The starting design is a 124-residue nanobody directed at a DUF2007 domain-containing protein from Mangrovimonas. Its CDR3 loop lies along the edge of a target strand, while CDR1 and CDR2 rest against a neighboring helix.

Target sequence: MKQVTVYSAKSDVKAMAIKNLLADNDISFTEIDKRDTSYANLFGNIEISVDETDAEKAQSLIEELQFEE

Starting nanobody: QVQLQESGGGLVQTGGSLRLSCKASGRDFSLLRFAWSRQAPGKQREFVASISPSGRRTYYSGSVKGRFTVSRDNAKETVYLQMNDLKPEDSAVYYCAATTTYSDDPTDLNYDYWGRGTQVTVSS

Computed backbone of the complex, before any changes:
Amino acid sequence: MKQVTVYSAKSDVKAMAIKNLLADNDISFTEIDKRDTSYANLFGNIEISVDETDAEKAQSLIEELQFEE
Amino acid sequence: QVQLQESGGGLVQTGGSLRLSCKASGRDFSLLRFAWSRQAPGKQREFVASISPSGRRTYYSGSVKGRFTVSRDNAKETVYLQMNDLKPEDSAVYYCAATTTYSDDPTDLNYDYWGRGTQVTVSS
Repeated sequence: MKQVTVYSAKSDVKAMAIKNLLADNDISFTEIDKRDTSYANLFGNIEISVDETDAEKAQSLIEELQFEE
Repeated sequence: QVQLQESGGGLVQTGGSLRLSCKASGRDFSLLRFAWSRQAPGKQREFVASISPSGRRTYYSGSVKGRFTVSRDNAKETVYLQMNDLKPEDSAVYYCAATTTYSDDPTDLNYDYWGRGTQVTVSS
């Protein structure tokens, strides 16, 4: 099953908002927190990925949210 | 996997115009957010413009706002940068970049795919 990363942020708060948005729209997601391990990952982001078949819908939802902030 | 190929660079006089093109292949174009960046010799790469996957949202650096326009044509799988009123300080290698990933800073350059660049030289 192919995954598409649709959101990347440094902030737990913003990542939570995206996860809630996706869940509210019945879109399953995987979260990978690349900030929490070695020194090489100290500058990493929280990444949120969805199934390829959900990617367009997820991106449309995220686009509307980010532009209204 | 996405491949990006820039074209349209060249030599132009101050006050002139150029249109850059970025042809994308290898992934569904409609899922990609695009940016243009540029890098002059001895300088850091800087953000120029970006366009959302829908094409509805565009952002510009202050140095180019009002002079440059980013657009996209989904049927041709191509992104454009129309550059008007060019100045010598606009001389740089211009790079196209693409990603499926949204970021909370629309001007950052954390993109997954990059082209090889096209040279723009503006003479006085």

All structures and binding effects described here are computed, and none has been tested at the bench. Residues are numbered sequentially along each chain, without an antibody numbering scheme.

In CDR3, the binder's T100, T101 and Y102 hydrogen-bond to the target's backbone at T5, V6 and S8, and the binder's D104 forms a salt bridge with target K14. Along the helix, binder L31 packs against target A55, E56 and Q59. From CDR2, S52 and S54 hydrogen-bond to target E63, R56 pairs with target E64, and R57 and Y59 lean on target F67.

Each variant carries replacements in the nanobody and is compared with the parent sequence, the best design up to that point.

## Positions 31 and 54

What happens with L to F at position 31 and S to N at position 54?

Result: Predicted binding is reduced. The variant has no reliable pose, so its contacts are unknown. In the parent, L31 fits against the target helix and S54 bonds to target E63. Both new side chains are larger and may crowd that surface.

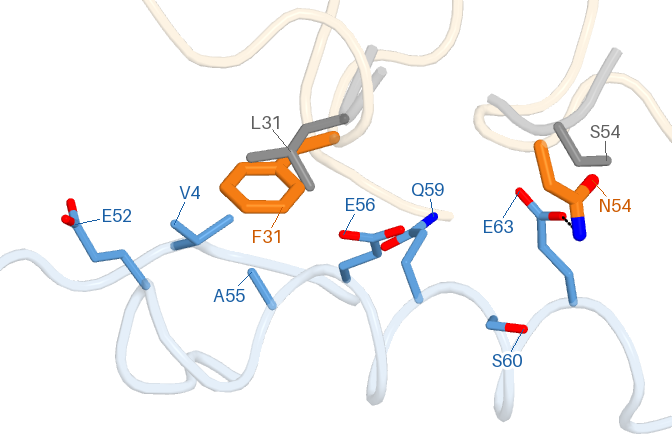
L to F at 31 and S to N at 54 near target A55, E56, Q59 and E63, with old side chains gray, new ones orange and target residues blue. Here and below, any dashes link polar atoms that lie close in one sampled model; the text follows the consensus of the predictions, so the two can differ.

## Positions 102 and 103

How do Y to T at position 102 and S to T at position 103 fare?

Result: Predicted binding is improved, and this becomes the parent sequence. T102 gives up the tyrosine's contacts with target Q59, E63 and Q66 but keeps the backbone bonds to V6 and S8. T103 retains the backbone bond to target Q66, and binder S52 and S54 engage target E63 more closely. Threonine favors extended backbones, which might help beside a strand, but neither replacement is tested alone.

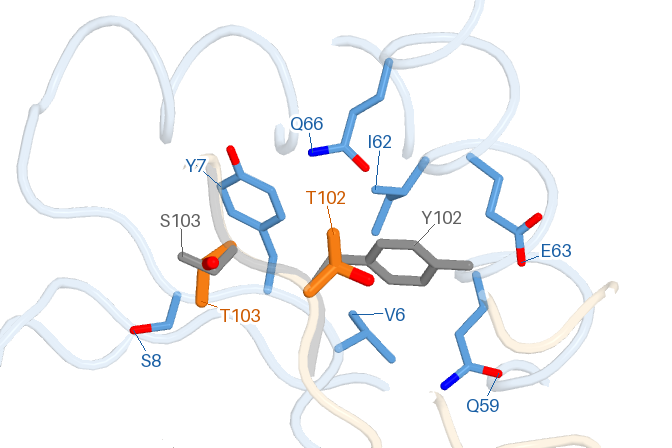
Y to T at 102 and S to T at 103, with target V6, Y7, S8, I62 and Q66.

## Positions 54 and 57

What comes of S to K at position 54 and R to D at position 57?

Result: The pair reduces predicted binding. K54 gains a salt bridge to target E56 but loses the serine's hydrogen bonds to E63. D57 leaves target F67 and puts a negative charge near E63. These costs probably outweigh the new salt bridge.

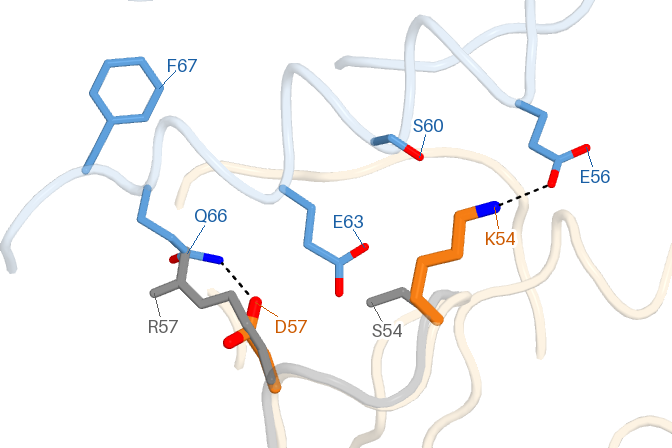
S to K at 54 and R to D at 57, with target E56, E63 and F67.

## Positions 27 and 101

What about R to L at position 27 and T to S at position 101?

Result: Predicted binding is greatly reduced, and no dependable pose emerges. Leucine removes a positive charge near target K2, which looks harmless. Serine lacks the methyl group of T101, which packs along target T5, Y7 and S8. Thinner packing could matter, though either replacement may be responsible.

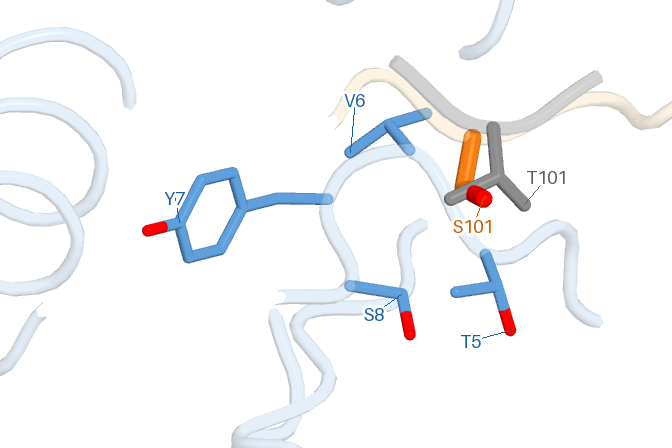
T to S at 101 beside target T5, Y7 and S8.

## Positions 52 and 53

How does the design respond to S to D at position 52 and P to G at position 53?

Result: This variant has reduced predicted binding. D52 trades a hydrogen bond to target E63 for a likely repulsion between carboxylates. G53, like the proline, only grazes the target and may loosen the loop. Binder L31 also loses its packing against target Q59.

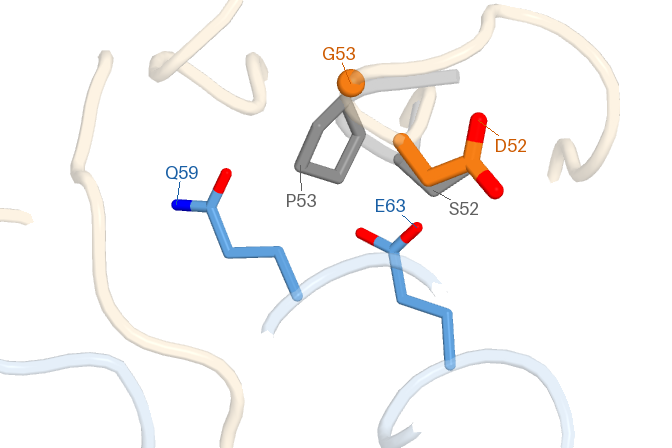
S to D at 52 and P to G at 53, with target Q59 and E63.

## Positions 57 and 100

What follows from R to H at position 57 and T to G at position 100?

Result: Predicted binding is sharply reduced, with no trustworthy pose. The parent's T100 packs on target V4 and hydrogen-bonds to the backbone of T5, and glycine has no side chain for either job. Histidine may also reach target F67 less well than arginine.

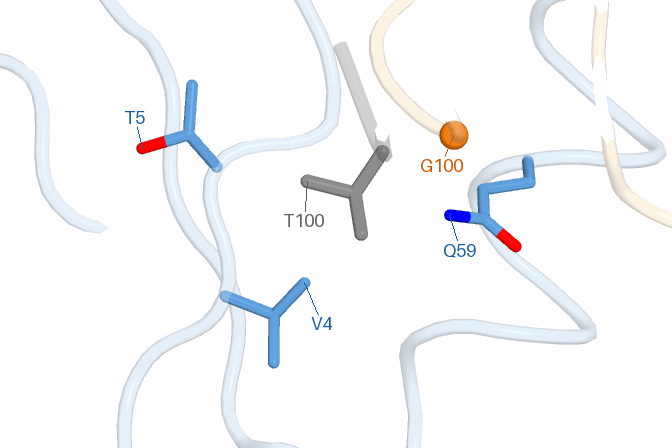
T to G at 100 beside target V4, T5 and Q59.

## Positions 31 and 53

What do L to Y at position 31 and P to L at position 53 do?

Result: They reduce predicted binding greatly, leaving the placement uncertain. The parent's L31 already sits against the target helix, and P53 skims target Q59 and E63. There may be too little room to enlarge both.

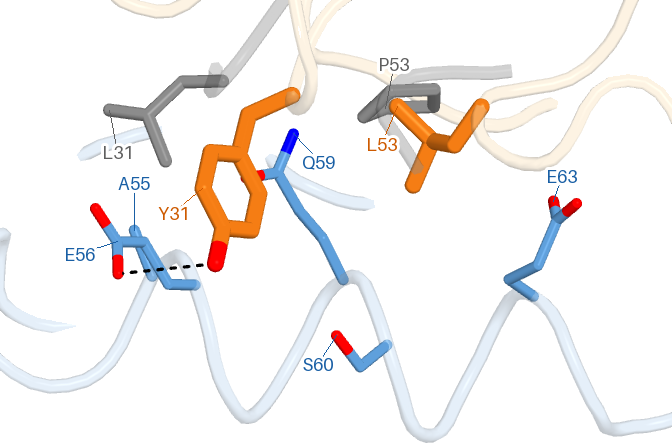
L to Y at 31 and P to L at 53, with target A55, E56, Q59 and E63.

## Positions 27 and 104

Where do R to L at position 27 and D to K at position 104 lead?

Result: Predicted binding is much reduced, and the model cannot settle on a pose. D104 only brushes target K14 in this parent, but lysine would bring like charges together. Repulsion is plausible, although L27 has now appeared in both this and an earlier large drop.

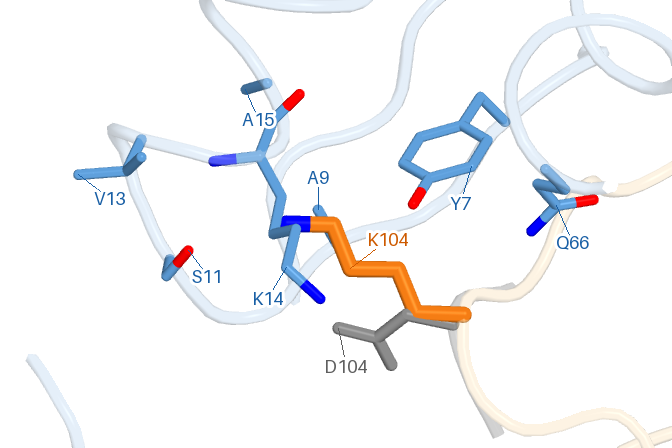
D to K at 104 near target Y7, K14 and Q66, with the variant laid onto the earlier design's pose.

## Positions 30 and 53

What is the effect of S to Q at position 30 and P to K at position 53?

Result: Predicted binding is strongly reduced, without a credible pose. Both original residues make only glancing contact with the target helix, so the lost contacts do not explain the drop.

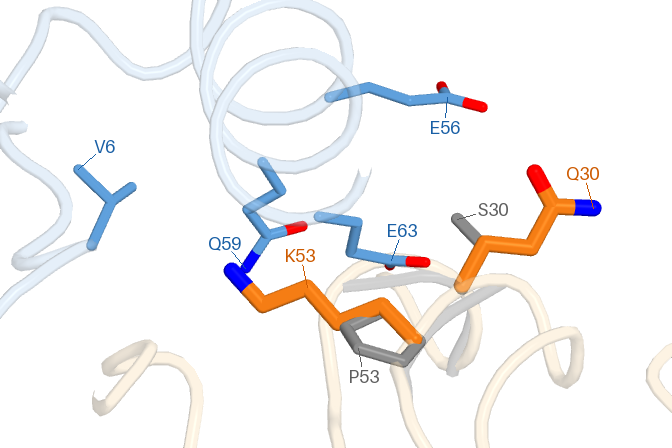
S to Q at 30 and P to K at 53 near target E56, Q59 and E63, with the variant laid onto the earlier design's pose.

## Positions 53 and 57

How does P to K at position 53 fare alongside R to G at position 57?

Result: Predicted binding is reduced. This time K53 finds a place, packing on target E63 and bonding to it through the backbone. G57 almost loses touch with target F67, which binder S52 and R56 now contact, while binder L31 slips off target A55. The rearranged contacts apparently do not make up for those lost.

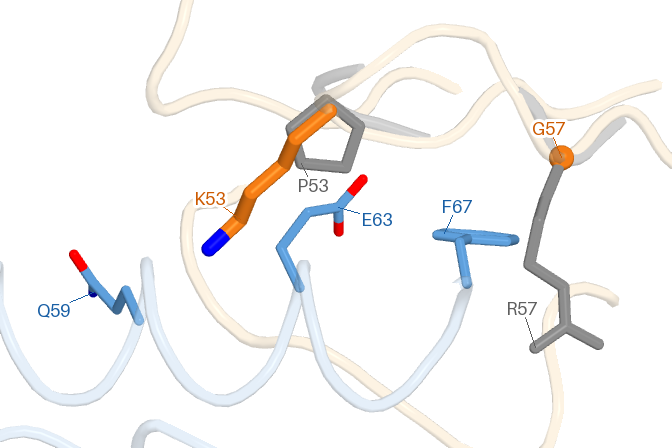
P to K at 53 and R to G at 57 near target E63 and F67, with the old binder laid onto the new pose.

## Positions 27 and 101

What happens with R to M at position 27 and T to I at position 101?

Result: The combination improves predicted binding and becomes the parent sequence. M27 makes no lasting target contact and removes the charge near target K2. I101 loses the hydrogen bond to target T5 but still packs on T5, Y7 and S8, and its branched shape resembles threonine's. Relief of repulsion may contribute, but the effects are not separated.

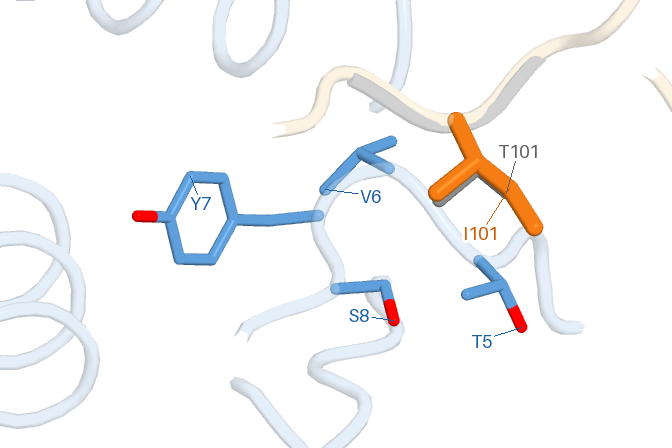
T to I at 101 beside target T5, Y7 and S8.

## Positions 53 and 102

What about P to A at position 53 and T to Y at position 102?

Result: Predicted binding is improved, and both replacements carry forward. Alanine has the backbone NH that proline lacks, and A53 makes a backbone hydrogen bond to target E63. Y102 keeps the strand pairing while regaining packing on target Q59 and E63 and a hydrogen bond to E63. Since tyrosine left in one improvement and returns in another, its value may depend on its neighbors.

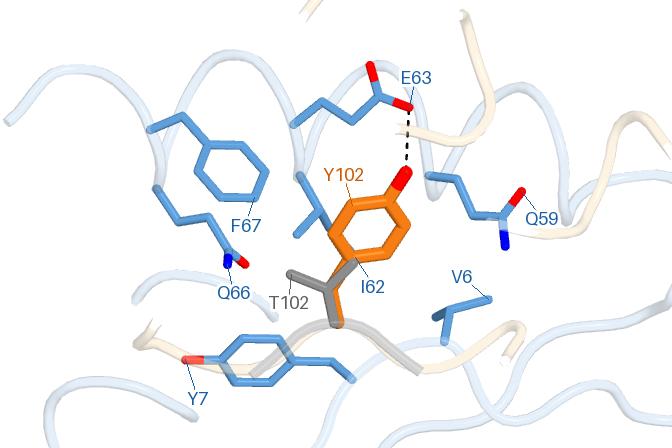
T to Y at 102, with target V6, Q59, I62 and E63.

## Positions 31 and 100

How do L to H at position 31 and T to V at position 100 perform?

Result: Predicted binding is heavily reduced, with no convincing pose. Valine matches threonine's shape but lacks the hydroxyl to bond with the backbone of target T5. Histidine puts a polar ring where leucine packs on target A55 and E56. Either could account for the decline.

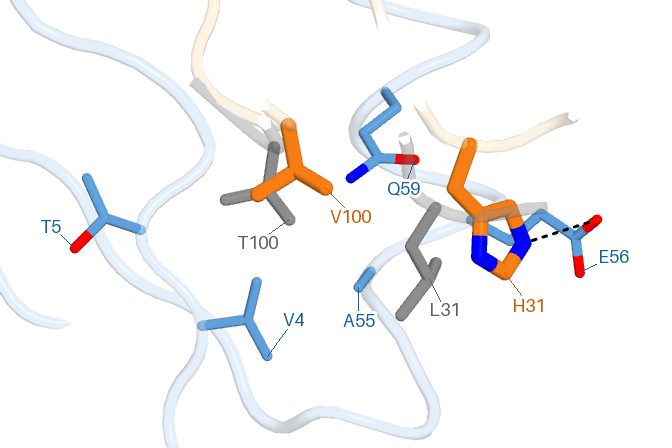
L to H at 31 and T to V at 100, with target V4, T5, A55 and E56.

## Positions 101 and 103

What comes of I to T at position 101 and T to S at position 103?

Result: Predicted binding is essentially unchanged, and the parent stays. T101 recovers the hydrogen bond to target T5, S103 loses the one to target Q66, and binder Y102 gains packing on target Y7. These changes may offset each other, or simply matter little.

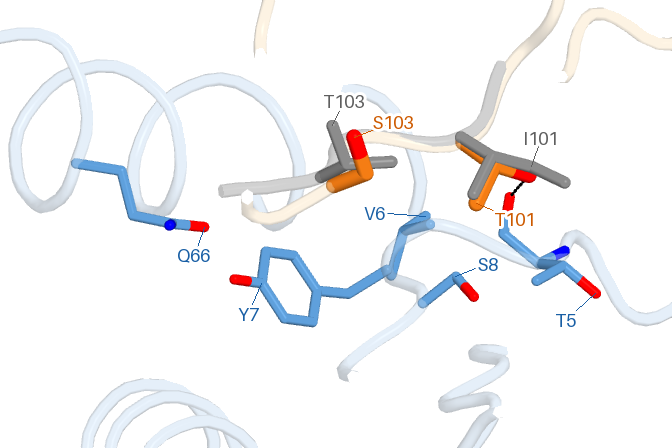
I to T at 101 and T to S at 103, with target T5, Y7, S8 and Q66.

## Positions 28 and 103

What follows from D to S at position 28 and T to S at position 103?

Result: Predicted binding holds about level, so neither is adopted. Neither residue at position 28 contacts the target consistently, and here S103 keeps the backbone bond to target Q66. Together with the previous variant, this suggests that serine and threonine are interchangeable at 103 in this parent.

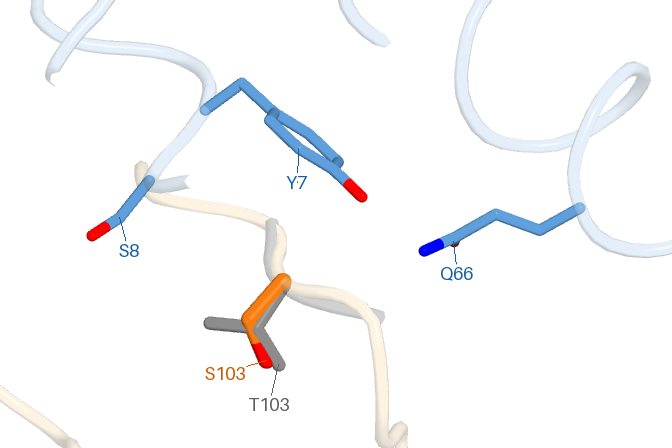
T to S at 103 near target Y7, S8 and Q66.

## Positions 31 and 102

What do L to F at position 31 and Y to F at position 102 bring?

Result: Predicted binding is greatly reduced, and the pose is unresolved. F102 lacks the hydroxyl that bonds to target E63, but the earlier T102 parent managed without that bond. Suspicion also falls on F31, since every variant with a ring there lacks a reliable pose.

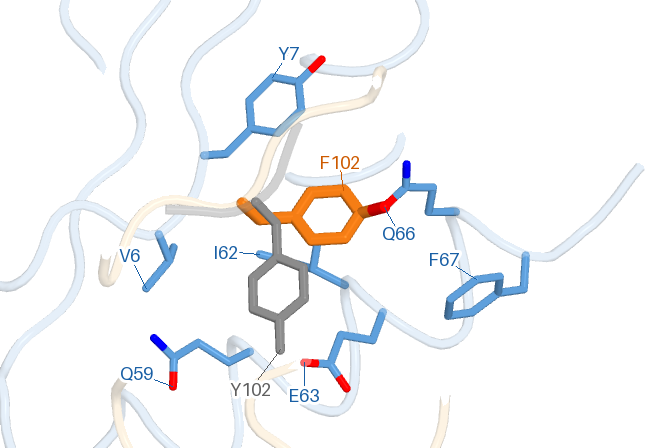
Y to F at 102, with target Q59, I62 and E63.

## Positions 52 and 54

How does the design take S to Q at position 52 and S to A at position 54?

Result: Predicted binding is roughly unchanged, and the parent is kept. Both positions lose their hydrogen bonds to target E63, and binder Y59 leaves target F67. Q52 still packs on target E63, while A54 settles against target Q59 and S60. The serines' bonds therefore seem dispensable, perhaps because packing compensates.

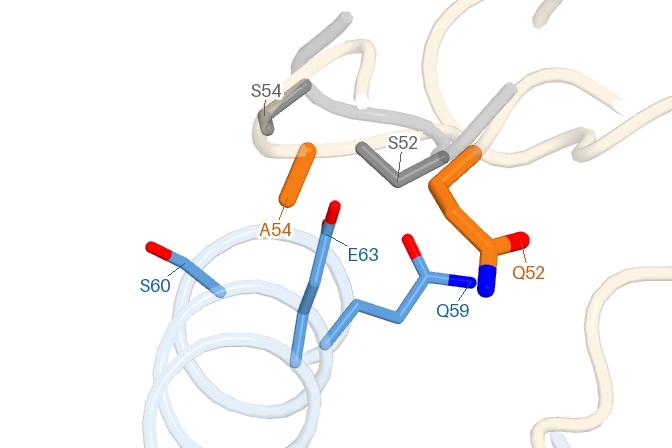
S to Q at 52 and S to A at 54, with target Q59, S60 and E63.

## Positions 104 and 106

What is the effect of D to I at position 104 and P to L at position 106?

Result: Predicted binding is sharply reduced, with no well-defined pose. In this parent, D104 hydrogen-bonds to target Y7 and forms a salt bridge with K14, and isoleucine can do neither. P106 has no persistent target contact, but it may help shape CDR3.

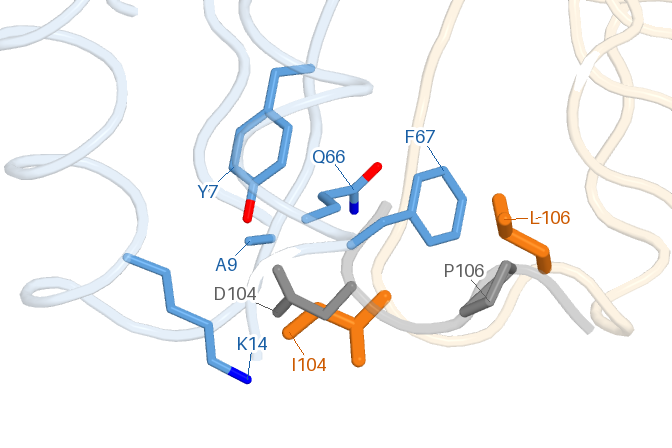
D to I at 104 and P to L at 106, with target Y7, K14 and Q66.

## Positions 54 and 102

What happens with S to T at position 54 and Y to W at position 102?

Result: Predicted binding is reduced by a wide margin. T54 preserves the hydrogen bonds to target E63. W102 keeps the strand pairing and packs on target Y7, but loses the bond to E63 and the packing on Q59. Binder Y59 also leaves target F67, and binder T103 loses its bond to target Q66. The larger ring may displace its neighbors, though these contacts only partly explain so large a drop.

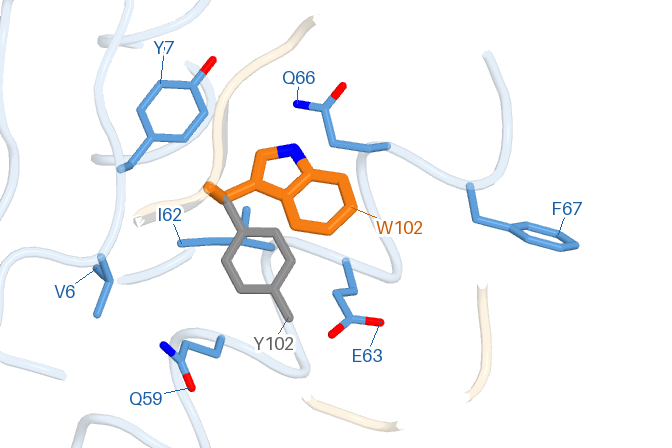
Y to W at 102, with target Y7, Q59, I62 and E63.

## The resulting design

The best design overall: QVQLQESGGGLVQTGGSLRLSCKASGMDFSLLRFAWSRQAPGKQREFVASISASGRRTYYSGSVKGRFTVSRDNAKETVYLQMNDLKPEDSAVYYCAATTIYTDDPTDLNYDYWGRGTQVTVSS

It differs from the start by R to M at position 27, P to A at position 53, T to I at position 101 and S to T at position 103. Predicted binding is greatly improved over the start, and the modeled interface is moderately confident.

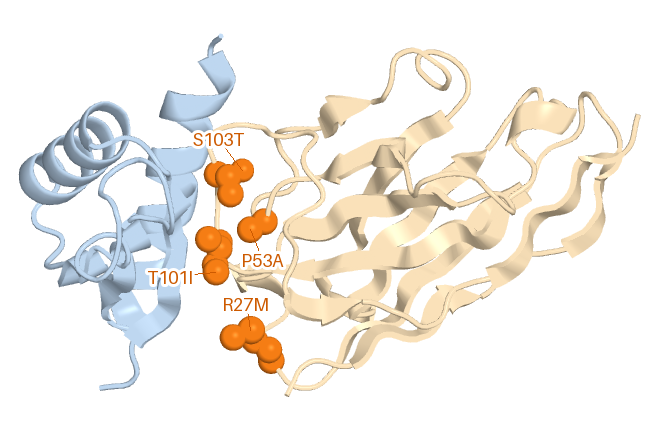
The whole final complex, with the target pale blue, the binder pale orange and side chains that differ from the start as orange spheres.

## What this target wants

Replacements were always made in pairs, so preferences at single positions are inferences. The predictions favor a CDR3 that pairs with the target strand at V6 and S8 through the backbone of binder position 102. Around that pairing, they favor threonine at 100 to bond with target T5, a branched isoleucine or threonine at 101, serine or threonine at 103, and aspartate at 104 facing target K14. The best design has tyrosine at 102 reaching to the helix, and threonine also serves in an earlier parent.

Along the helix, the predictions favor leucine at binder position 31, alanine at 53, an uncharged residue at 52, and serine or alanine at 54. Arginine at 57 suits this surface, packing on target F67 and, in the best design, pairing with target E64. Methionine at 27 avoids a positive charge near target K2, although both variants with leucine there do poorly.

The predictions disfavor acidic residues near target E63, rings at binder position 31, long side chains at 53, phenylalanine or tryptophan at 102, and loss of the hydroxyl at 100 or the negative charge at 104.